Researcher: The binder covers a helix and neighbouring loops on a relaxase/mobilization nuclease domain-containing protein from Enterobacterales.

The target is MKGYVAKSGKSFKNRVKYILKDDHDFICSNMASDYNNVSDLTDEFKTVSSFRQDIKKPVFHAFLSLPKDEKLTDEKWQEIAKDYLKEMNIDIEKHQYICVRHKDTDQDHIHIVANRVGLDGSVWHGQHSAFNTIAACERLEVKHSLTITQSLKGRKSDISAPTKAEIEQALRTGEKPARLVIQNALQAALVDKPDLSTFLERLQAVGIEPAFNVASTGNVAGVSFGIKNNEKKIFFFKGSSLGKKNSVGTQLRQR

The starting design, a 65-residue minibinder, is MTYEELMARYKKYGKRYRSPEVQNDPKLQRRIVRLLILLREKGRKIAESGDDSEAAEARRRRFNQ

Computed backbone of the complex, before any changes:
């Protein structure tokens, strides 16, 4: 399952109109308005966002997509949508949302529109939301027994790390998603719990560059990894989410 | 949001709160109650600091007597 975050929006009307266009199935919402009423949904969203007019882009919009020829029931999508919001730390007791399933492509997918302004006037800041969505989708693939977007499940169950040659071949071909290439390289580089210097040398040897993100609290919120190819794709992982798997947390502690 | 728009929304969601669908859904009830509280608090702030500061000050002075 792949998750994407649309650019933060100024207009709930435009986003609600977009997600309710054409054929769609209602999945879930915490809003009082009828799920097919663009005007009422927009008015309800704006009622809350108007308390924080300093928030110029209150619209959060994400969509979760399955591989071609894979489908879920509406009930399973509802579970996944609620779990996604939880993984993103979007408190559905405070933040309005609506989730719909679209039928306009050969990939089964849902759209989630949420208000960054909460009913209590608090704000979900959504820092690194694209990165956090990637991390959330990886955890949801495991929790809900979904197809891993790359065959990492088979590699993890074998408890074997990919070889340096396999990683280099993947990087040279460019045919695997950059996220999966980076994950394979991280798994290989961490196989023997190296110190930070050795870990970074292993990553640089296969063309992967780390970047550390510091939260406004002064805590290391996560680390990102980039591939120096023509795509320059970057994956962001929260330290707390990766610390459970000993990947990034081991790096940060080892220095 | 003007005070008139705010009061129109307060009336709208108050009517929605009383509907059978909402009365049978405790989570939806809580969300609408929070919306109504938010609207009332914003309405109070507009009345206190107001589009007309002289009228708002006069109202505050009467309440403090």
């Amino acid at each position: 399952m792949k998750g994407y975050v649309a650019k933060s929006g100024k207009s709930f009307k435009n986003r609600v109109k977009y997600i309710l266009k054409d054929d769609h199935d209602f999945i879930c919402s915490n809003m009082a308005s009828d799920y097919n009423n663009v005007s009422d949904l927009t008015d309800e969203f704006k009622t809350v966002s108007s308390f924080r007019q300093d928030i110029k882009k209150p619209v959060f919009h994400a969509f979760l997509s399955l591989p071609k020829d894979e489908k879920l029931t509406d009930e399973k999508w509802q579970e996944i949508a609620k779990d996604y919001l939880k993984e993103m730390n979007i408190d559905i007791e405070k933040h309005q949302y609506i989730c719909v399933r679209h039928k306009d492509t050969d990939q089964d997918h849902i759209h989630i529109v949420a208000n960054r302004v909460g009913l209590d006037g608090s704000v979900w800041h959504g820092q690194h939301s694209a990165f956090n969505t990637i991390a959330a989708c990886e955890r949801l693939e495991v929790k809900h027994s979904l197809t891993i977007t790359q065959s990492l499940k088979g590699r993890k169950s074998d408890i074997s790390a990919p070889t340096k040659a396999e990683i280099e071949q993947a990087l040279r071909t460019g045919e695997k998603p950059a996220r999966l290439v980076i994950q394979n390289a991280l798994q290989a580089a961490l196989v023997d719990k190296p110190d930070l210097s050795t870990f970074l040398e292993r990553l640089q040897a296969v063309g992967i560059e780390p970047a550390f993100n510091v939260a406004s609290t002064g805590n290391v919120a996560g680390v990102s990894f980039g591939i120096k190819n023509n795509e320059k794709k970057i994956f962001f992982f929260k330290g707390s989410s990766l610390g459970k798997k000993n990947s990034v947390g081991t790096q940060l502690r080892q220095r | 949001m003007t005070y008139e728009e705010l009061m129109a929304r307060y009336k709208k969601y108050g009517k929605r709160y009383r509907s059978p669908e909402v009365q049978n859904d405790p989570k939806l009830q809580r969300r609408i109650v929070r919306l109504l509280i938010l609207l009332r608090e914003k309405g109070r702030k507009i009345a206190e600091s107001g589009d007309d500061s002289e009228a708002a000050e006069a109202r505050r002075r009467r309440f403090n007597q």

What is that surface like?

Modeller: The target's helix offers acidic D40, D43 and E44, then T47, S50 and F51. Beside it lie the stretch from S29 to A32, and loops bearing E93 and L119. The binder meets them with its first and third helices. All structures and binding outcomes here are predictions from modelled interfaces, not measurements.

Researcher: The binder's K42 rests on target F51 and hydrogen-bonds to the S50 backbone. Would K42D bind less well?

Modeller: Yes, less well by prediction, and no reliable pose emerges. Aspartate is short and brings negative charge to an already acidic face, which may explain it. The start remains the working design.

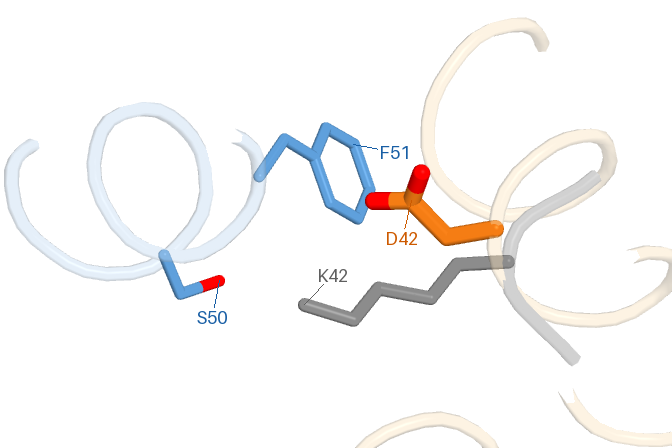
K42D overlaid on the earlier pose near target S50 and F51, with the old side chain gray, the new one orange and target residues blue. These views use one predicted model apiece and draw its polar contacts as dashes; the text goes by what most predictions agree on, which may be fewer bonds.

Researcher: Does K42Q strengthen the hold when paired with R59F, where the arginine has no steady contact?

Modeller: Yes, predicted binding strengthens, and both edits enter the working design. Q42 still lies against target F51, without the hydrogen bond, while F59 stays off the interface. A neutral side chain may suit F51, but neither edit can be credited alone.

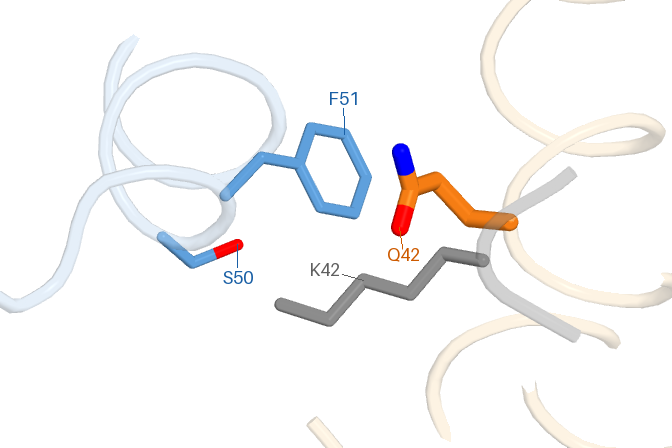
K42Q beside target S50 and F51.

Researcher: The binder's L38 also leans on target F51. Would I regret ordering L38G?

Modeller: No, predicted binding improves greatly, and G38 is carried forward. Glycine only grazes target F51 and L119. Binder M1 gains contact with target S50, and binder R31 with target M31, though the K12 bridge to target D40 and Y13 packing on target E44 lapse. Leucine probably crowded this spot, and removing it lets the binder settle.

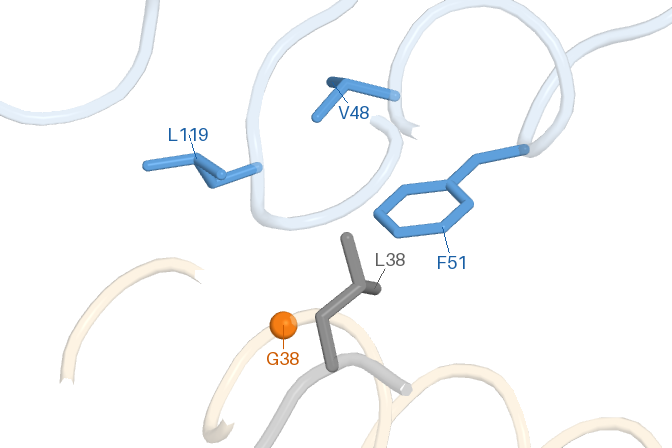
L38G with target V48, F51 and L119.

Researcher: Binder R9 touches target T47, while R16 bonds to the backbone of target A32 and I32 sits against that alanine. With R9S, R16H and I32N, would the hold be firmer?

Modeller: No, it is predicted to be far less firm, with no dependable pose, so all are dropped. Losing long cationic side chains and a hydrophobic contact could each matter.

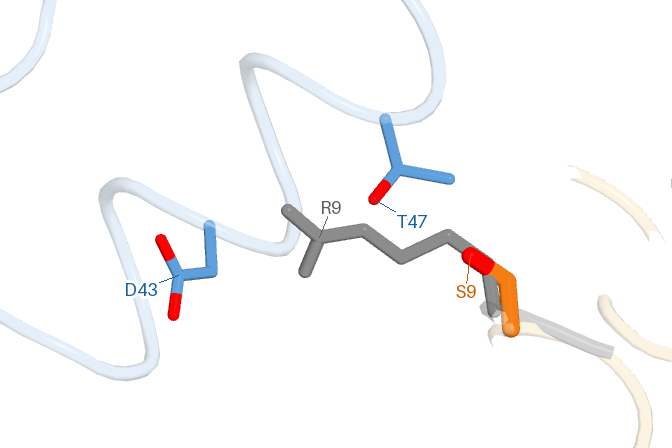
R9S overlaid on the earlier pose near target D43 and T47.

Researcher: What would you expect from Q42E, at the glutamine resting on target F51?

Modeller: Expect much weaker binding, with no convincing placement. Q42 stays. Glutamate is nearly glutamine's shape, so negative charge is the likely problem, as it may have been for aspartate.

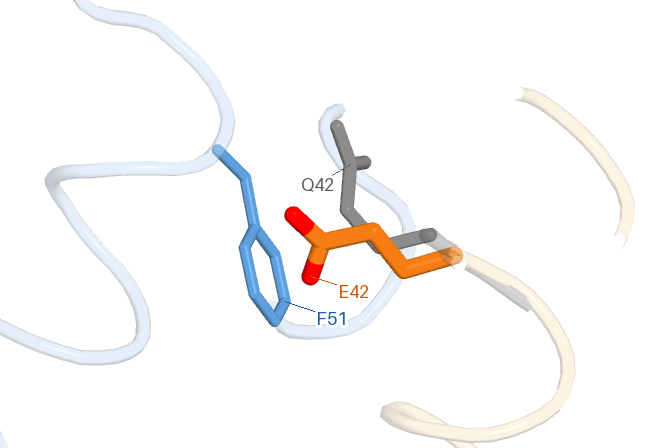
Q42E overlaid on the earlier pose near target F51.

Researcher: Binder R9 contacts target T47, and K12 forms a salt bridge with target D43. Would R9N with K12H bind less well?

Modeller: Yes, far less well in the prediction, and the pose becomes uncertain. Both are discarded. These shorter, largely neutral side chains presumably complement the acidic helix poorly.

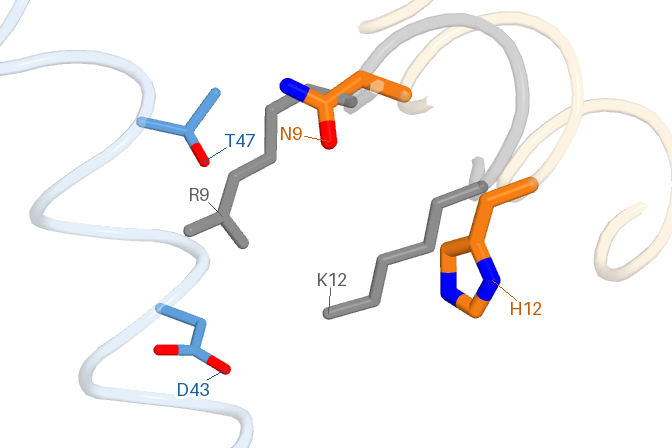
R9N and K12H overlaid on the earlier pose near target D43 and T47.

Researcher: Binder M1 touches target T47 and S50. R31 bonds to the target backbone at S29 and M31 and lies along N30 to A32. Do M1Y and R31N strengthen binding?

Modeller: No, computed binding stays roughly level, so the working design stands. Y1 adds target K46 to its contacts. N31 retains packing on target N30 and M31 and the M31 backbone bond, but loses S29 and A32. Gains and losses may cancel.

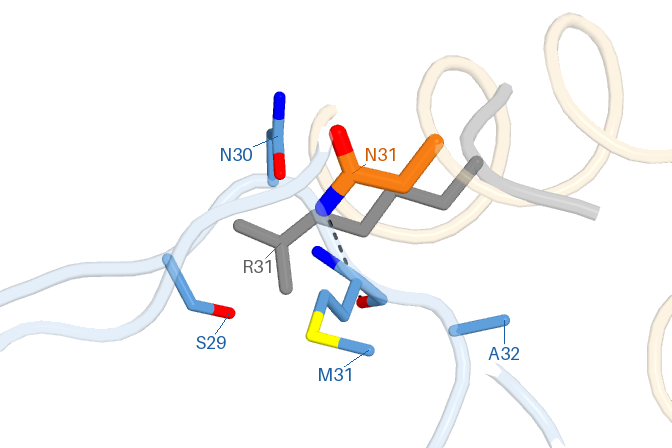
R31N beside target S29, N30, M31 and A32.

Researcher: Would I regret K12I with I32V? The lysine pairs with target D43, and the isoleucine covers target A32.

Modeller: Probably, since predicted binding gets much worse. Neither is kept. I12 has no lasting contact, V32 hardly reaches the alanine, and binder L39 leaves target T47. Both the lost salt bridge and looser packing are plausible causes.

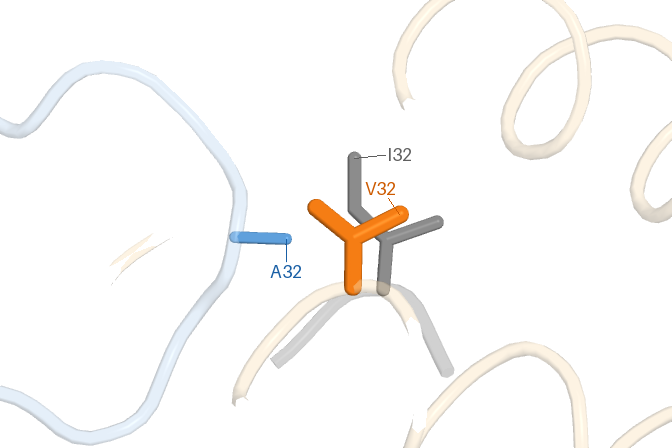
I32V next to target A32.

Researcher: Binder L39 lies on target T47 and F51, whereas D25 and A58 make no steady contact. Would D25S, L39I and A58D give a firmer hold?

Modeller: Yes, firmer as modelled, and all three join the working design. I39 keeps only target T47, and S25 and D58 remain off the interface. Binder R9 gains packing, a backbone hydrogen bond and a salt bridge at target D43. That anchoring may account for the gain, but which edit brings it about is unclear.

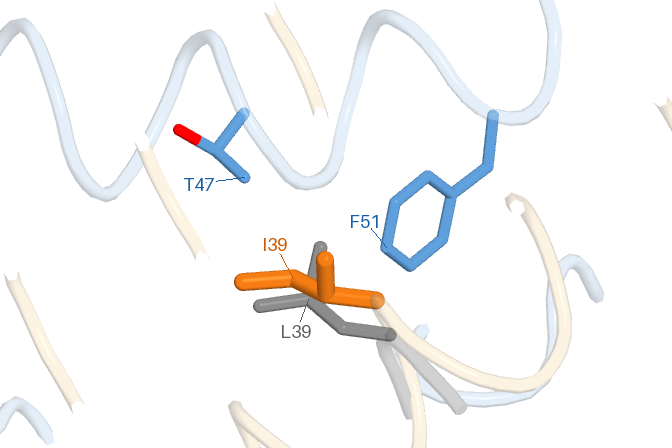
L39I with target T47 and F51.

Researcher: Binder Y13 rests on target E44, and G38 just brushes target F51 and L119. What would you expect from Y13A with G38L?

Modeller: Expect far weaker binding and no trustworthy pose, so both are set aside. This fits leucine crowding position 38, though removing the tyrosine ring could contribute too.

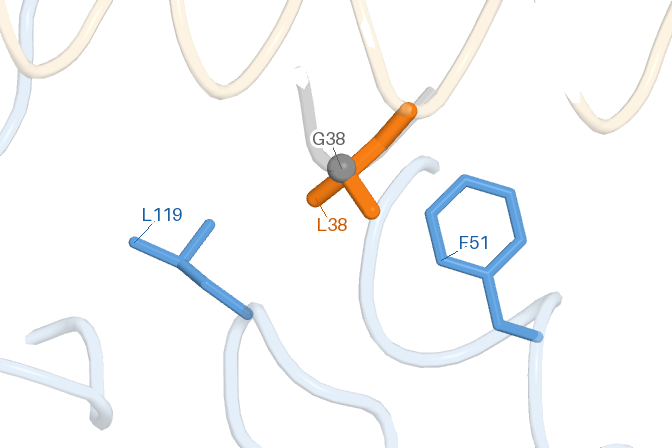
G38L overlaid on the earlier pose near target F51 and L119.

Researcher: Binder G14 has no steady contact. Would G14V bind less well?

Modeller: No, about as well by prediction, and it is not adopted. Valine makes no steady contact either, which probably explains the tolerance, although binder M1 slips off target T47.

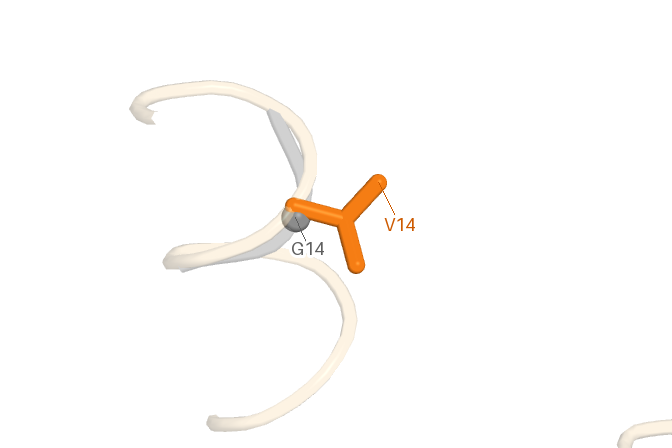
G14V, with no target residue close enough to draw.

Researcher: Does Y13H with V22G strengthen the hold? The tyrosine lies against target E44, and the valine is off the interface.

Modeller: No, predicted binding weakens, and the working design is unchanged. The binder takes a different pose, with neither new residue in steady contact. Histidine may not replace the larger ring, or glycine may loosen the binder's second helix.

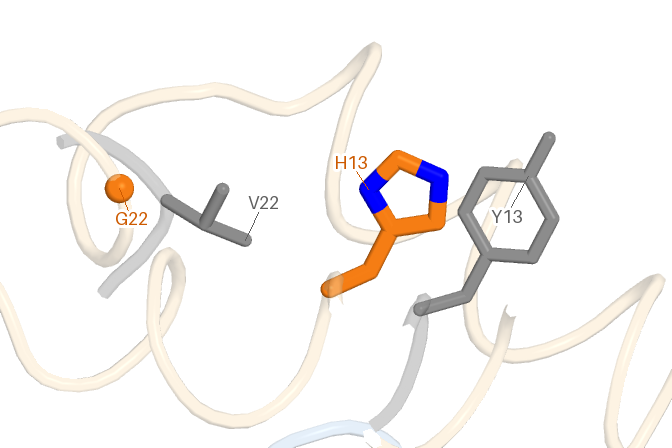
Y13H and V22G, with the old binder overlaid on the new pose and no target residue close enough to draw.

Researcher: Binder L35 sits on target E44, and I39 on target T47. Would I regret L35I with I39Q?

Modeller: Probably, as predicted binding falls sharply and no clear pose forms. Both are left behind. Branching nearer the backbone at 35 and polarity at 39 could each disturb the third helix's fit.

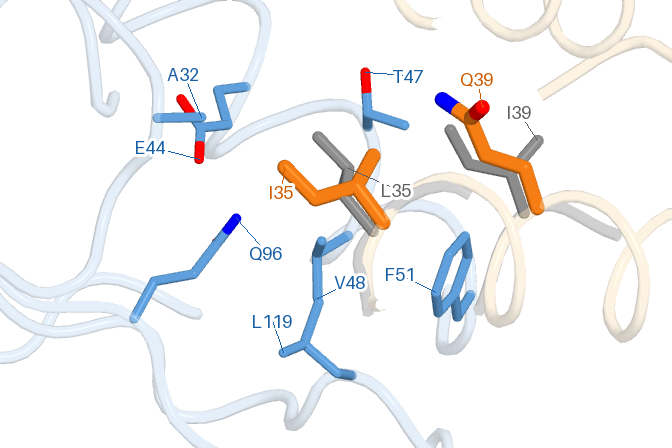
L35I and I39Q overlaid on the earlier pose among target A32, E44, T47, V48, F51, Q96 and L119.

Researcher: Binder L6 grazes target T47 and F51, and L28 grazes target A32. R31 bonds to the target's S29 and M31 backbone and touches N30 and A32. Would L6I, L28K and R31K hold more firmly?

Modeller: No, far less firmly in the prediction, without a reliable pose, and none is kept. Lysine lacks arginine's spread of hydrogen-bond donors, but asparagine was tolerated at 31 alongside M1Y, so the leucine edits may matter as much.

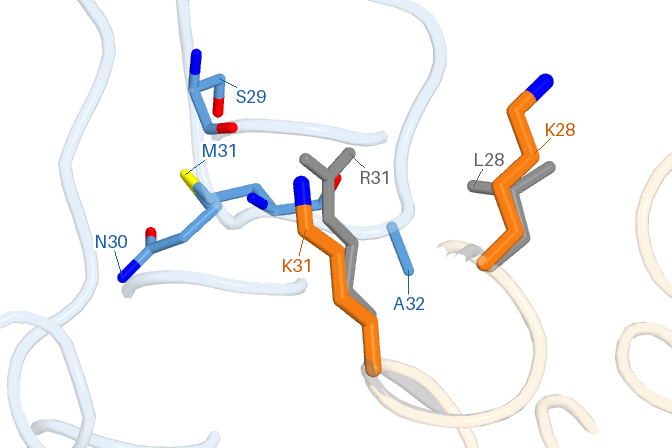
R31K and L28K overlaid on the earlier pose near target S29, N30, M31 and A32.

Researcher: What would you expect from Q42F, replacing the glutamine against target F51?

Modeller: Expect roughly unchanged binding, so Q42 remains. Phenylalanine touches both target S50 and F51 without a computed benefit. The position seems more sensitive to negative charge than to bulk.

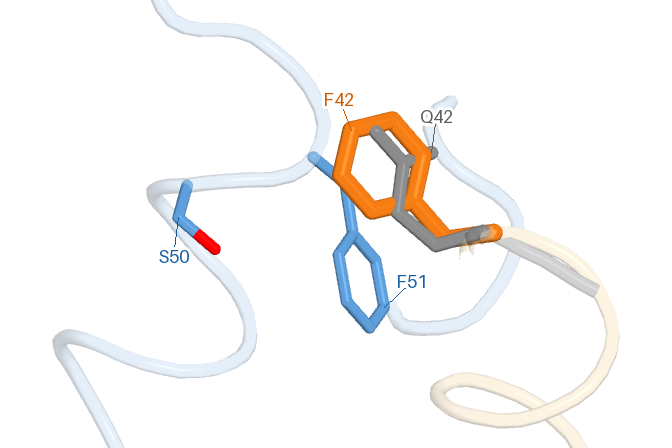
Q42F beside target S50 and F51.

Researcher: Which design is best overall?

Modeller: The one carrying D25S, L38G, L39I, K42Q, A58D and R59F. It has a confidently modelled interface and is predicted to bind far better than the start.

Its sequence is MTYEELMARYKKYGKRYRSPEVQNSPKLQRRIVRLLIGIREQGRKIAESGDDSEAAEDFRRRFNQ

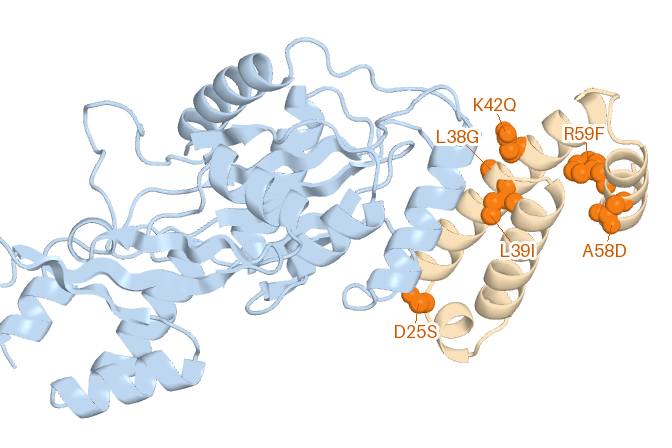
The final complex, with the target pale blue, the binder pale orange and side chains that differ from the start as orange spheres.

Researcher: So what does this target want from a binder?

Modeller: The predictions favor long, positive side chains facing its acids: binder R9 and K12 at target D43 and D40, with R34 at target E93 retained but never varied. Binder R16 and R31 hydrogen-bond to the target backbone between S29 and A32. The packing comes from binder Y13 and L35 on target E44, I32 on target A32, and I39 on target T47. Shrinking or reshaping these anchors generally fares poorly, though the evidence comes from combined edits.

The clearest lessons lie beside target F51. There the predictions favor glycine over leucine at binder position 38, and a neutral glutamine or phenylalanine at 42, where acidic side chains are best avoided.